# Interface review of a minibinder against RimM

The target is ribosome maturation factor RimM, from Pseudomonadota.

Target sequence: MTSPHILMGVVASAHGVQGQVKIKIFATSPTSFMTHKKFSDKSGKQLFLFKNFSVFKENIIIGTLEEVTTRNQAENLKGTELYISRDQLPSIKDEEYYYEDLIGLEVRDNSGEQIGVVKAVYNFGSGDLIEIKLSDSRETVVLPFTREAIPTVSISDGYLIINQIVLNQFRTTKRDEKSL

Starting minibinder: QEDDDLGPFSYRAMIYFLAQLLEIFQETGDLEEIRREAREFFRQIRDKRDRRRFLRLFRKLFRYMERQQQ

Computed backbone of the complex, before any changes:
Amino acid sequence: MTSPHILMGVVASAHGVQGQVKIKIFATSPTSFMTHKKFSDKSGKQLFLFKNFSVFKENIIIGTLEEVTTRNQAENLKGTELYISRDQLPSIKDEEYYYEDLIGLEVRDNSGEQIGVVKAVYNFGSGDLIEIKLSDSRETVVLPFTREAIPTVSISDGYLIINQIVLNQFRTTKRDEKSL
Amino acid sequence: QEDDDLGPFSYRAMIYFLAQLLEIFQETGDLEEIRREAREFFRQIRDKRDRRRFLRLFRKLFRYMERQQQ
């Protein structure tokens, strides 16, 4: 149930020629990410130690790693996922959340009726997908994690609201089954 | 489900690729680029079951993208 390590971001690309990297963060604020200097892989065995960070864009920061001083070294890190131990998480304001905290939330429609639960969140660059297990079937659906699709997220209340119109675009229909 | 996480065309790998396509779409809005990238990825899938799974996932995402541009 409790994950020992939380996905905080991913290296998106090299930045410059001196070994810096662009990092897509998975929190709503770069400040909470930038207070940590020590990250790991999912297992906690491979460590990634950062010297410093600077803000590049809304959800992208630039990081300088210890021992990474060339563009070639930085290019080799593309796709590297950056985790911290859950023990290391700072306090989070109501308007901020980590994507790991979305897993297991109730999924409700606009009427407040529970229709599923969050199974996973998949992130690459700025493109995010959310996987939902529907309550009354074995079906899981994957759809864009956007404000249109998911207008409300309340971690403190334990749910999110999904736009049923968007959800229905991603469900298997009876017509789809017959035409196959 | 664990076997889906181990291969280059596992379910997990497909989902991460689809997230990459969504990023490209959000940055460029270029549906022709999305189609080209998906075709190249699809061409590399040899297993019939994996091909069918990818097409099902991609078609729904692509339809969503088309609706965003109406």

All structures and binding effects described here were computed, and none was measured.

## Helix 3 near the target's Glu148 and Phe170

My reading of the prediction is that Gln68Met left binding about unchanged. The binder's Gln68, in helix 3, had hydrogen-bonded to the target's Glu148, which methionine only grazed. The pose shifted and binder Arg67 formed a salt bridge with Glu148, possibly making up for the loss. The starting design remained the parent.

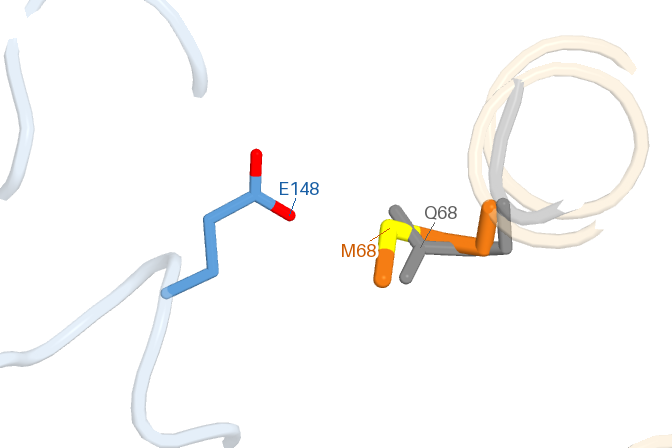
Gln68Met beside the target's Glu148, with the old side chain in gray, the new one in orange and target residues in blue. These views use one predicted model apiece and draw its polar contacts as dashes; only those that persist from model to model count as bonds in the text.

Bottom line on Tyr64Trp: greatly improved predicted binding. Tyr64, in helix 3, had rested against the target's Pro144, Val166 and Phe170 and hydrogen-bonded to Glu148. Tryptophan kept Pro144 and Phe170, exchanging the others for Thr146. The pose shifted, and binder Gln26 gained a hydrogen bond to the target's Ser126. The broader ring probably covered this nonpolar patch better, and this design became the parent.

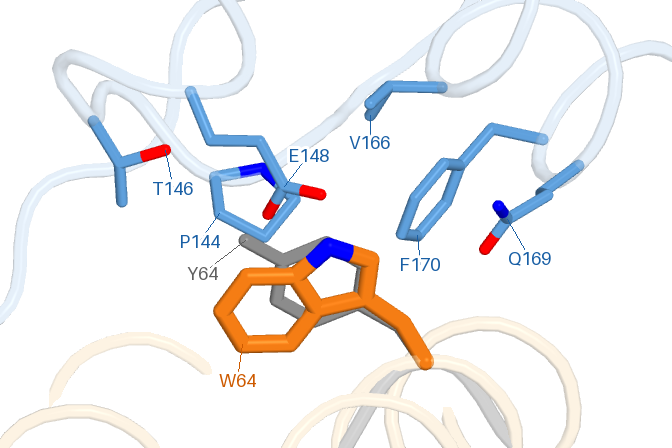
Tyr64Trp with the target's Pro144, Thr146, Glu148, Val166 and Phe170.

## Contacts with the target's Leu129 and Phe170

Carrying Ala19Ile, the binder was predicted to engage the target far more weakly than the parent did. Ala19, in helix 1, had sat against the target's Leu129, whereas the variant could not be placed reliably. A larger, beta-branched side chain may not fit where the helix lies so close to the target. The edit was dropped.

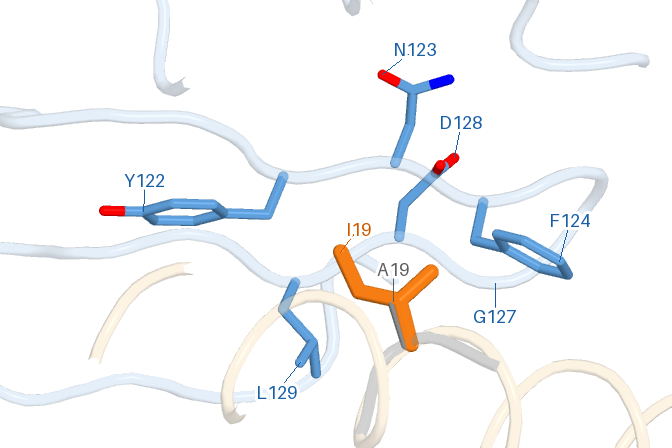
Ala19Ile overlaid near the target's Tyr122, Phe124 and Leu129.

The models suggested that Lys60Pro made little difference to binding. Lys60, in helix 3, had touched the target's Phe170 and hydrogen-bonded to its backbone and to Thr172. Proline lost those bonds but contacted Phe170 and Asp176. In the shifted pose, binder Arg56 and Leu57 gained contacts while Tyr16 and Ala19 lost theirs. These changes may have offset each other, although proline usually strains a helix. The parent was kept.

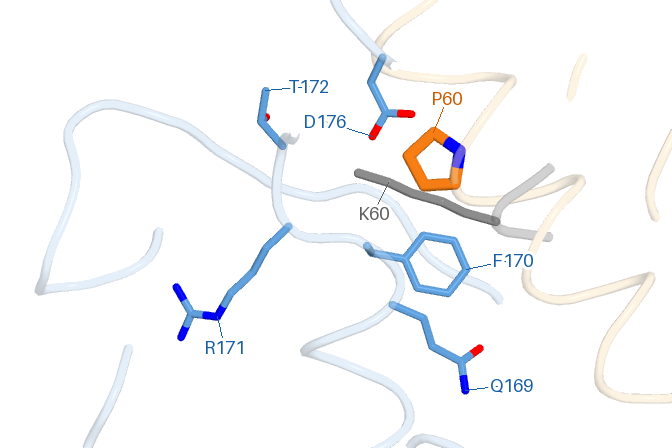
Lys60Pro with the target's Phe170, Thr172 and Asp176.

## Around the target's Tyr122 to Leu129

The verdict on Arg12Asn with Ala19Thr was much poorer predicted binding, and neither was kept. Both sit in helix 1, where position 12 only brushed the target before and after. Thr19 contacted the target's Phe124 as well as Leu129, but the pose moved, pulling binder Tyr16 off Tyr122 and Asn123, and Gln20 off Phe124. Threonine is beta-branched like isoleucine, so crowding at 19 would fit both results, though Arg12Asn may have contributed.

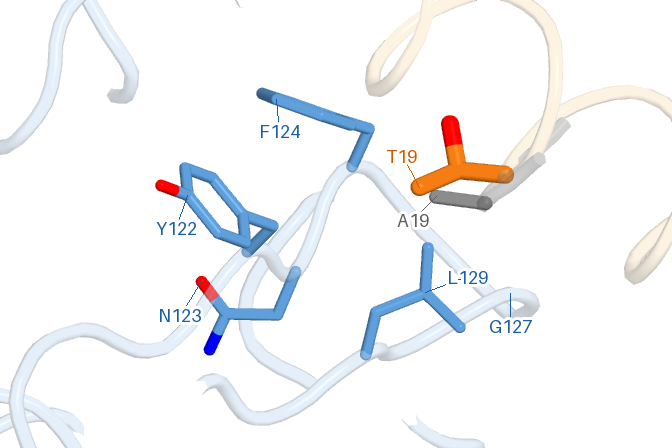
Ala19Thr with the target's Tyr122, Asn123, Phe124 and Leu129.

With Tyr16Phe and Leu61Tyr, the modelled interaction was far weaker than the parent's. Tyr16, in helix 1, had lain against the target's Tyr122 and Asn123, and Leu61, in helix 3, against Pro144 and Phe170. No dependable binding arrangement emerged for the variant. Tyrosine may have been too bulky at 61, but the hydroxyl lost at 16 could also have mattered. Both edits were discarded.

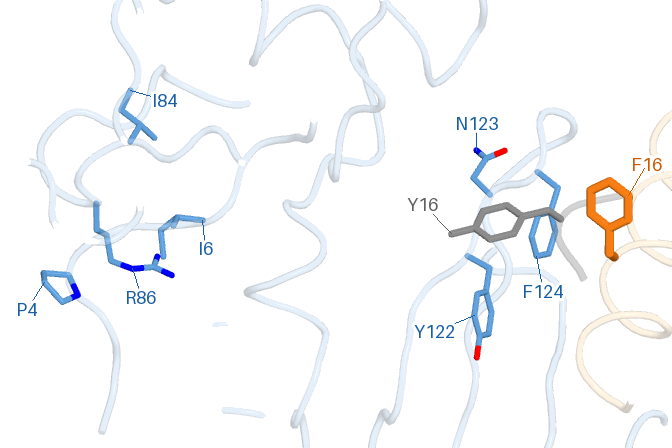
Tyr16Phe with the target's Tyr122, Asn123 and Phe124.

I took from the prediction that Tyr16Gln with Leu22Phe weakened binding. Gln16 kept the target's Tyr122 but lost Asn123. Leu22, also in helix 1, had touched the target's Gly127, Asp128 and Pro144, and phenylalanine added Leu129 and Thr146. Meanwhile, binder Gln26 lost its hydrogen bond to Ser126. The wider contact at 22 did not yield a net gain, although the cost could have come from either edit. The parent stood.

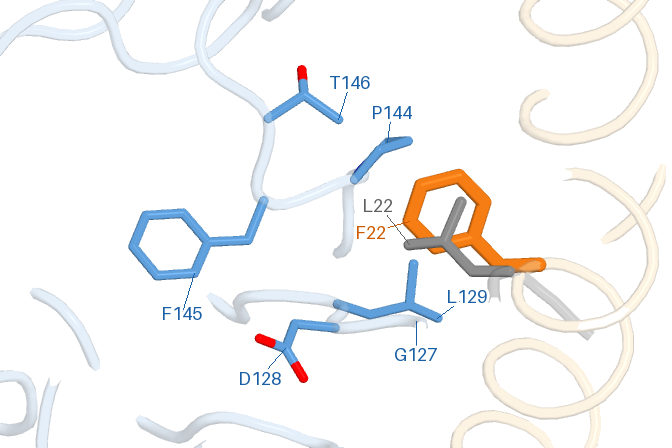
Leu22Phe with the target's Gly127, Asp128, Leu129, Pro144 and Thr146.

## The target's Glu131 and Thr140 to Val142

Bottom line on Tyr11His with Leu57Arg: improved computed binding. In helix 1, histidine preserved tyrosine's packing and hydrogen bond with the target's Glu131. In helix 3, Leu57 had made no lasting contact, whereas arginine hydrogen-bonded to the side chain and backbone of the target's Thr140 and lay against Val142.

As the pose shifted, binder Arg56 formed a salt bridge with the target's Glu139 and Tyr16 left Asn123. Arginine's long reach offers a plausible explanation, but neither edit was tested alone. Both went into the new parent.

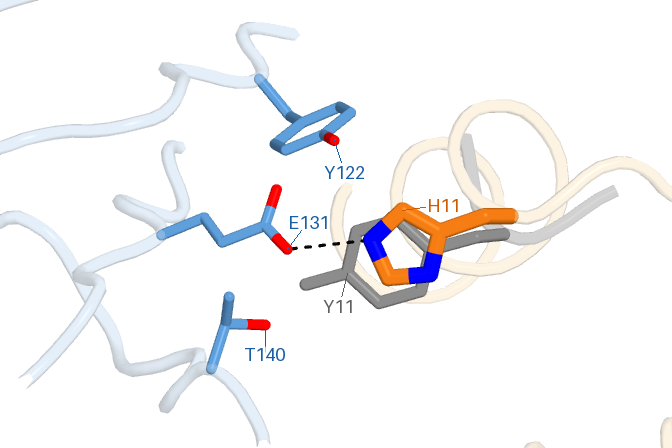
Tyr11His with the target's Tyr122, Glu131 and Thr140.

Carrying Phe9Met and Arg57Tyr, the binder had a predicted interaction that roughly matched the parent's. Loop position 9 had no steady hold on the target with either residue. Tyr57 kept the target's Val142 but lost the hydrogen bonds to Thr140. This suggested that those bonds were dispensable and that reaching Val142 might matter more. Neither edit was adopted.

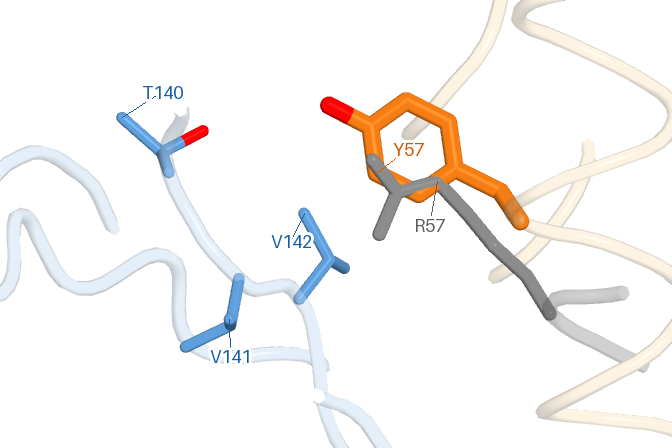
Arg57Tyr with the target's Thr140, Val141 and Val142.

## The target's Pro144 and Phe170

The calculation indicated that Leu18Pro with Lys60Asn weakened binding severely. Leu18 had only skimmed the target's Leu129. Lys60 had contacted Phe170, hydrogen-bonded to the target backbone there and at Arg171, and formed a salt bridge with Asp176. The variant's position on the target was uncertain. Since an earlier parent had tolerated losing Lys60, I suspected that Pro18 disrupted helix 1, though the pair could not be separated. Both were dropped.

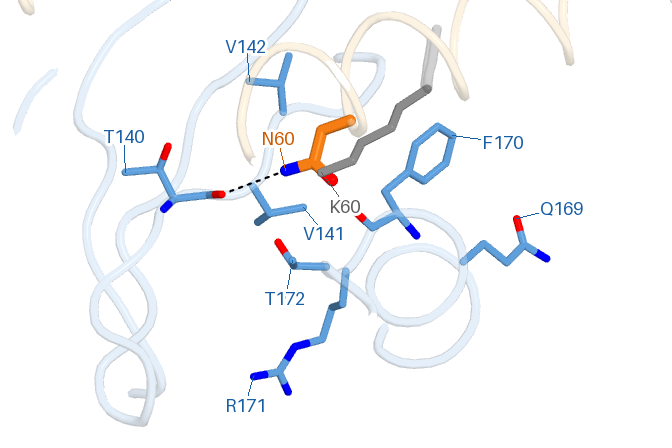
Lys60Asn with the target's Gln169, Phe170, Arg171 and Thr172.

The result for Leu61Ala was far poorer predicted binding. Leu61 had nestled against the target's Pro144 and Phe170, and with alanine the model found no reliable placement. A methyl group probably left a gap in this hydrophobic contact. Together with the earlier variant containing Tyr61, this hinted at a need for a medium-sized side chain. Leucine stayed.

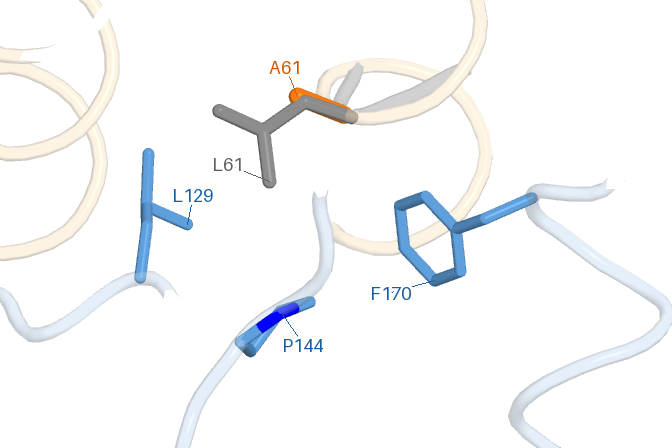
Leu61Ala overlaid near the target's Leu129, Pro144 and Phe170.

With Trp64Val, the binder's computed hold on the target was much weaker than the parent's. Trp64 had covered the target's Pro144 and Phe170, while the valine variant gave no trustworthy complex. Valine is nonpolar but short and less suited to helices. The order of tryptophan, then tyrosine, then valine suggested a preference for a broad aromatic surface. Trp64 was retained.

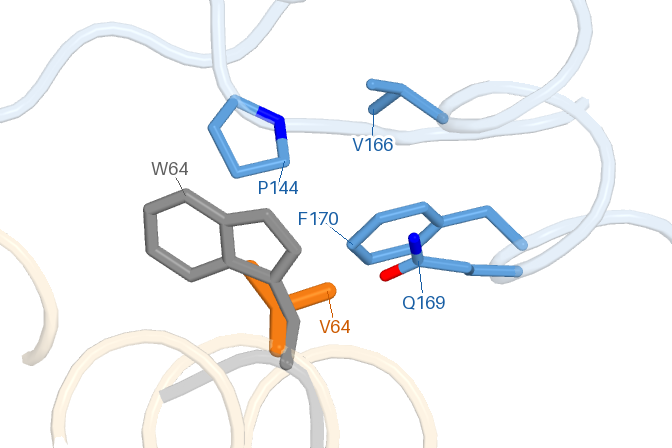
Trp64Val overlaid near the target's Pro144, Val166, Gln169 and Phe170.

## The rim of the interface

My reading of the models is that Arg56Leu strengthened binding. Arg56, in helix 3, had formed a salt bridge with the target's Glu139, and leucine instead leaned on Asp176 and Leu180. In the shifted pose, binder Arg53 took over the bridge and also touched Leu180, while Lys60 lost its hydrogen bond to the Phe170 backbone. The likely benefit was added nonpolar contact with the charge pairing preserved. This variant became the parent.

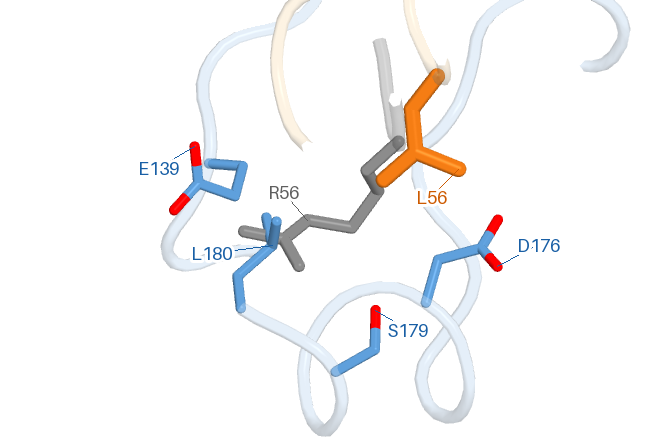
Arg56Leu with the target's Glu139, Asp176, Ser179 and Leu180.

Bottom line on Gln68Lys: predicted binding essentially unaffected. In this parent, Gln68 only grazed the target's Glu148, and lysine made a salt bridge to it as the pose moved. Charge pairs near solvent often gain little because they compete with water, which would fit the similar result for methionine here. Gln68 stayed.

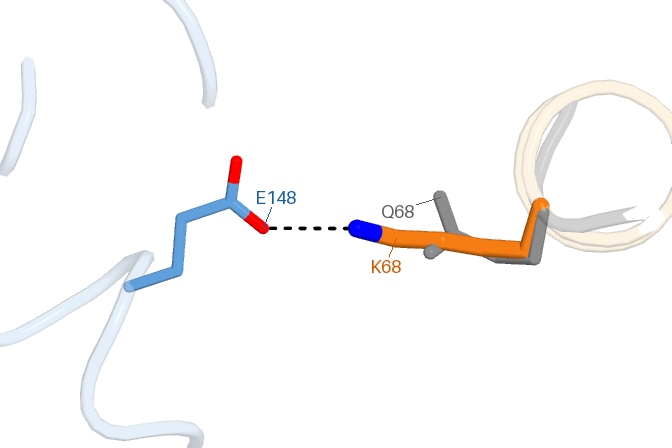
Gln68Lys beside the target's Glu148.

Carrying Gln26Glu, the binder formed a modelled interaction about as strong as the parent's. Both residues, in helix 1, touched and hydrogen-bonded to the target's Ser126, despite a shift in pose. Either can accept a hydrogen bond, and the added charge apparently contributed little. The edit was not carried forward.

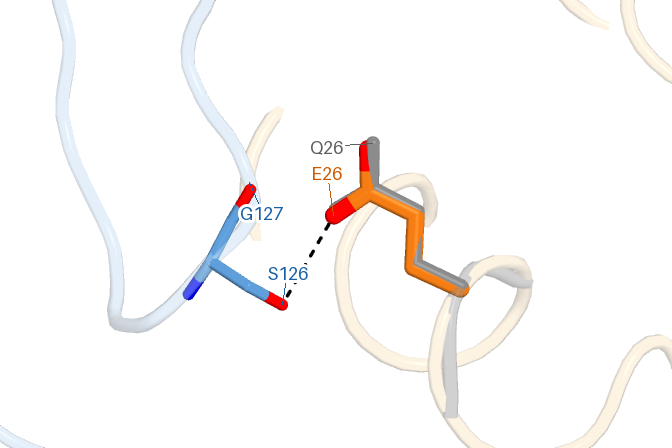
Gln26Glu with the target's Ser126 and Gly127.

## The interface as a whole

The best design came from the Arg56Leu step and carried Tyr11His, Arg56Leu, Leu57Arg and Tyr64Trp. It was predicted to bind far better than the starting design, with a confidently modelled interface.

Final sequence: QEDDDLGPFSHRAMIYFLAQLLEIFQETGDLEEIRREAREFFRQIRDKRDRRRFLLRFRKLFRWMERQQQ

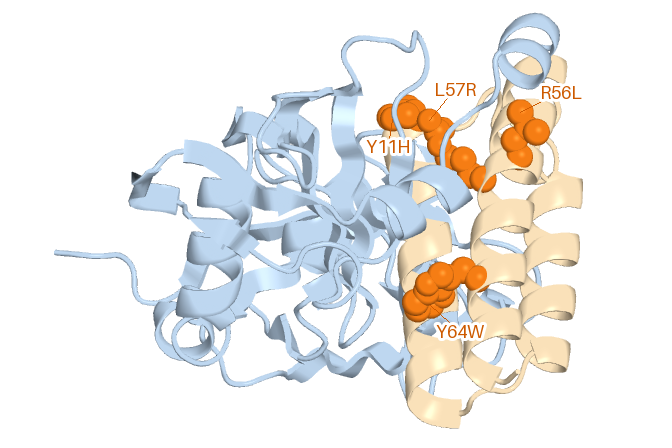
The final complex, with the target in pale blue, the binder in pale orange and side chains that differ from the start as orange spheres.

The predictions favored hydrophobic coverage of the target's Pro144 and Phe170, using a large aromatic at binder position 64 and leucine at 61. They also favored leucine at 56 against the target's Leu180, with binder Arg53 paired to Glu139. At 57, arginine or tyrosine reached the target's Val142, though each was tested alongside another edit.

On helix 1, the models favored a small Ala19 against the target's Leu129. Tyr16 over the target's Tyr122 and Phe124, and Leu22 beside Gly127, seemed worth keeping, on weaker evidence from paired edits. Binder positions 11 and 26 accepted alternative hydrogen-bonding partners for the target's Glu131 and Ser126, while 60 and 68 tolerated losing their polar contacts.

The predictions argued against shrinking 61 or 64, placing beta-branched residues at 19 and, more tentatively, putting tyrosine at 61 or proline within helix 1.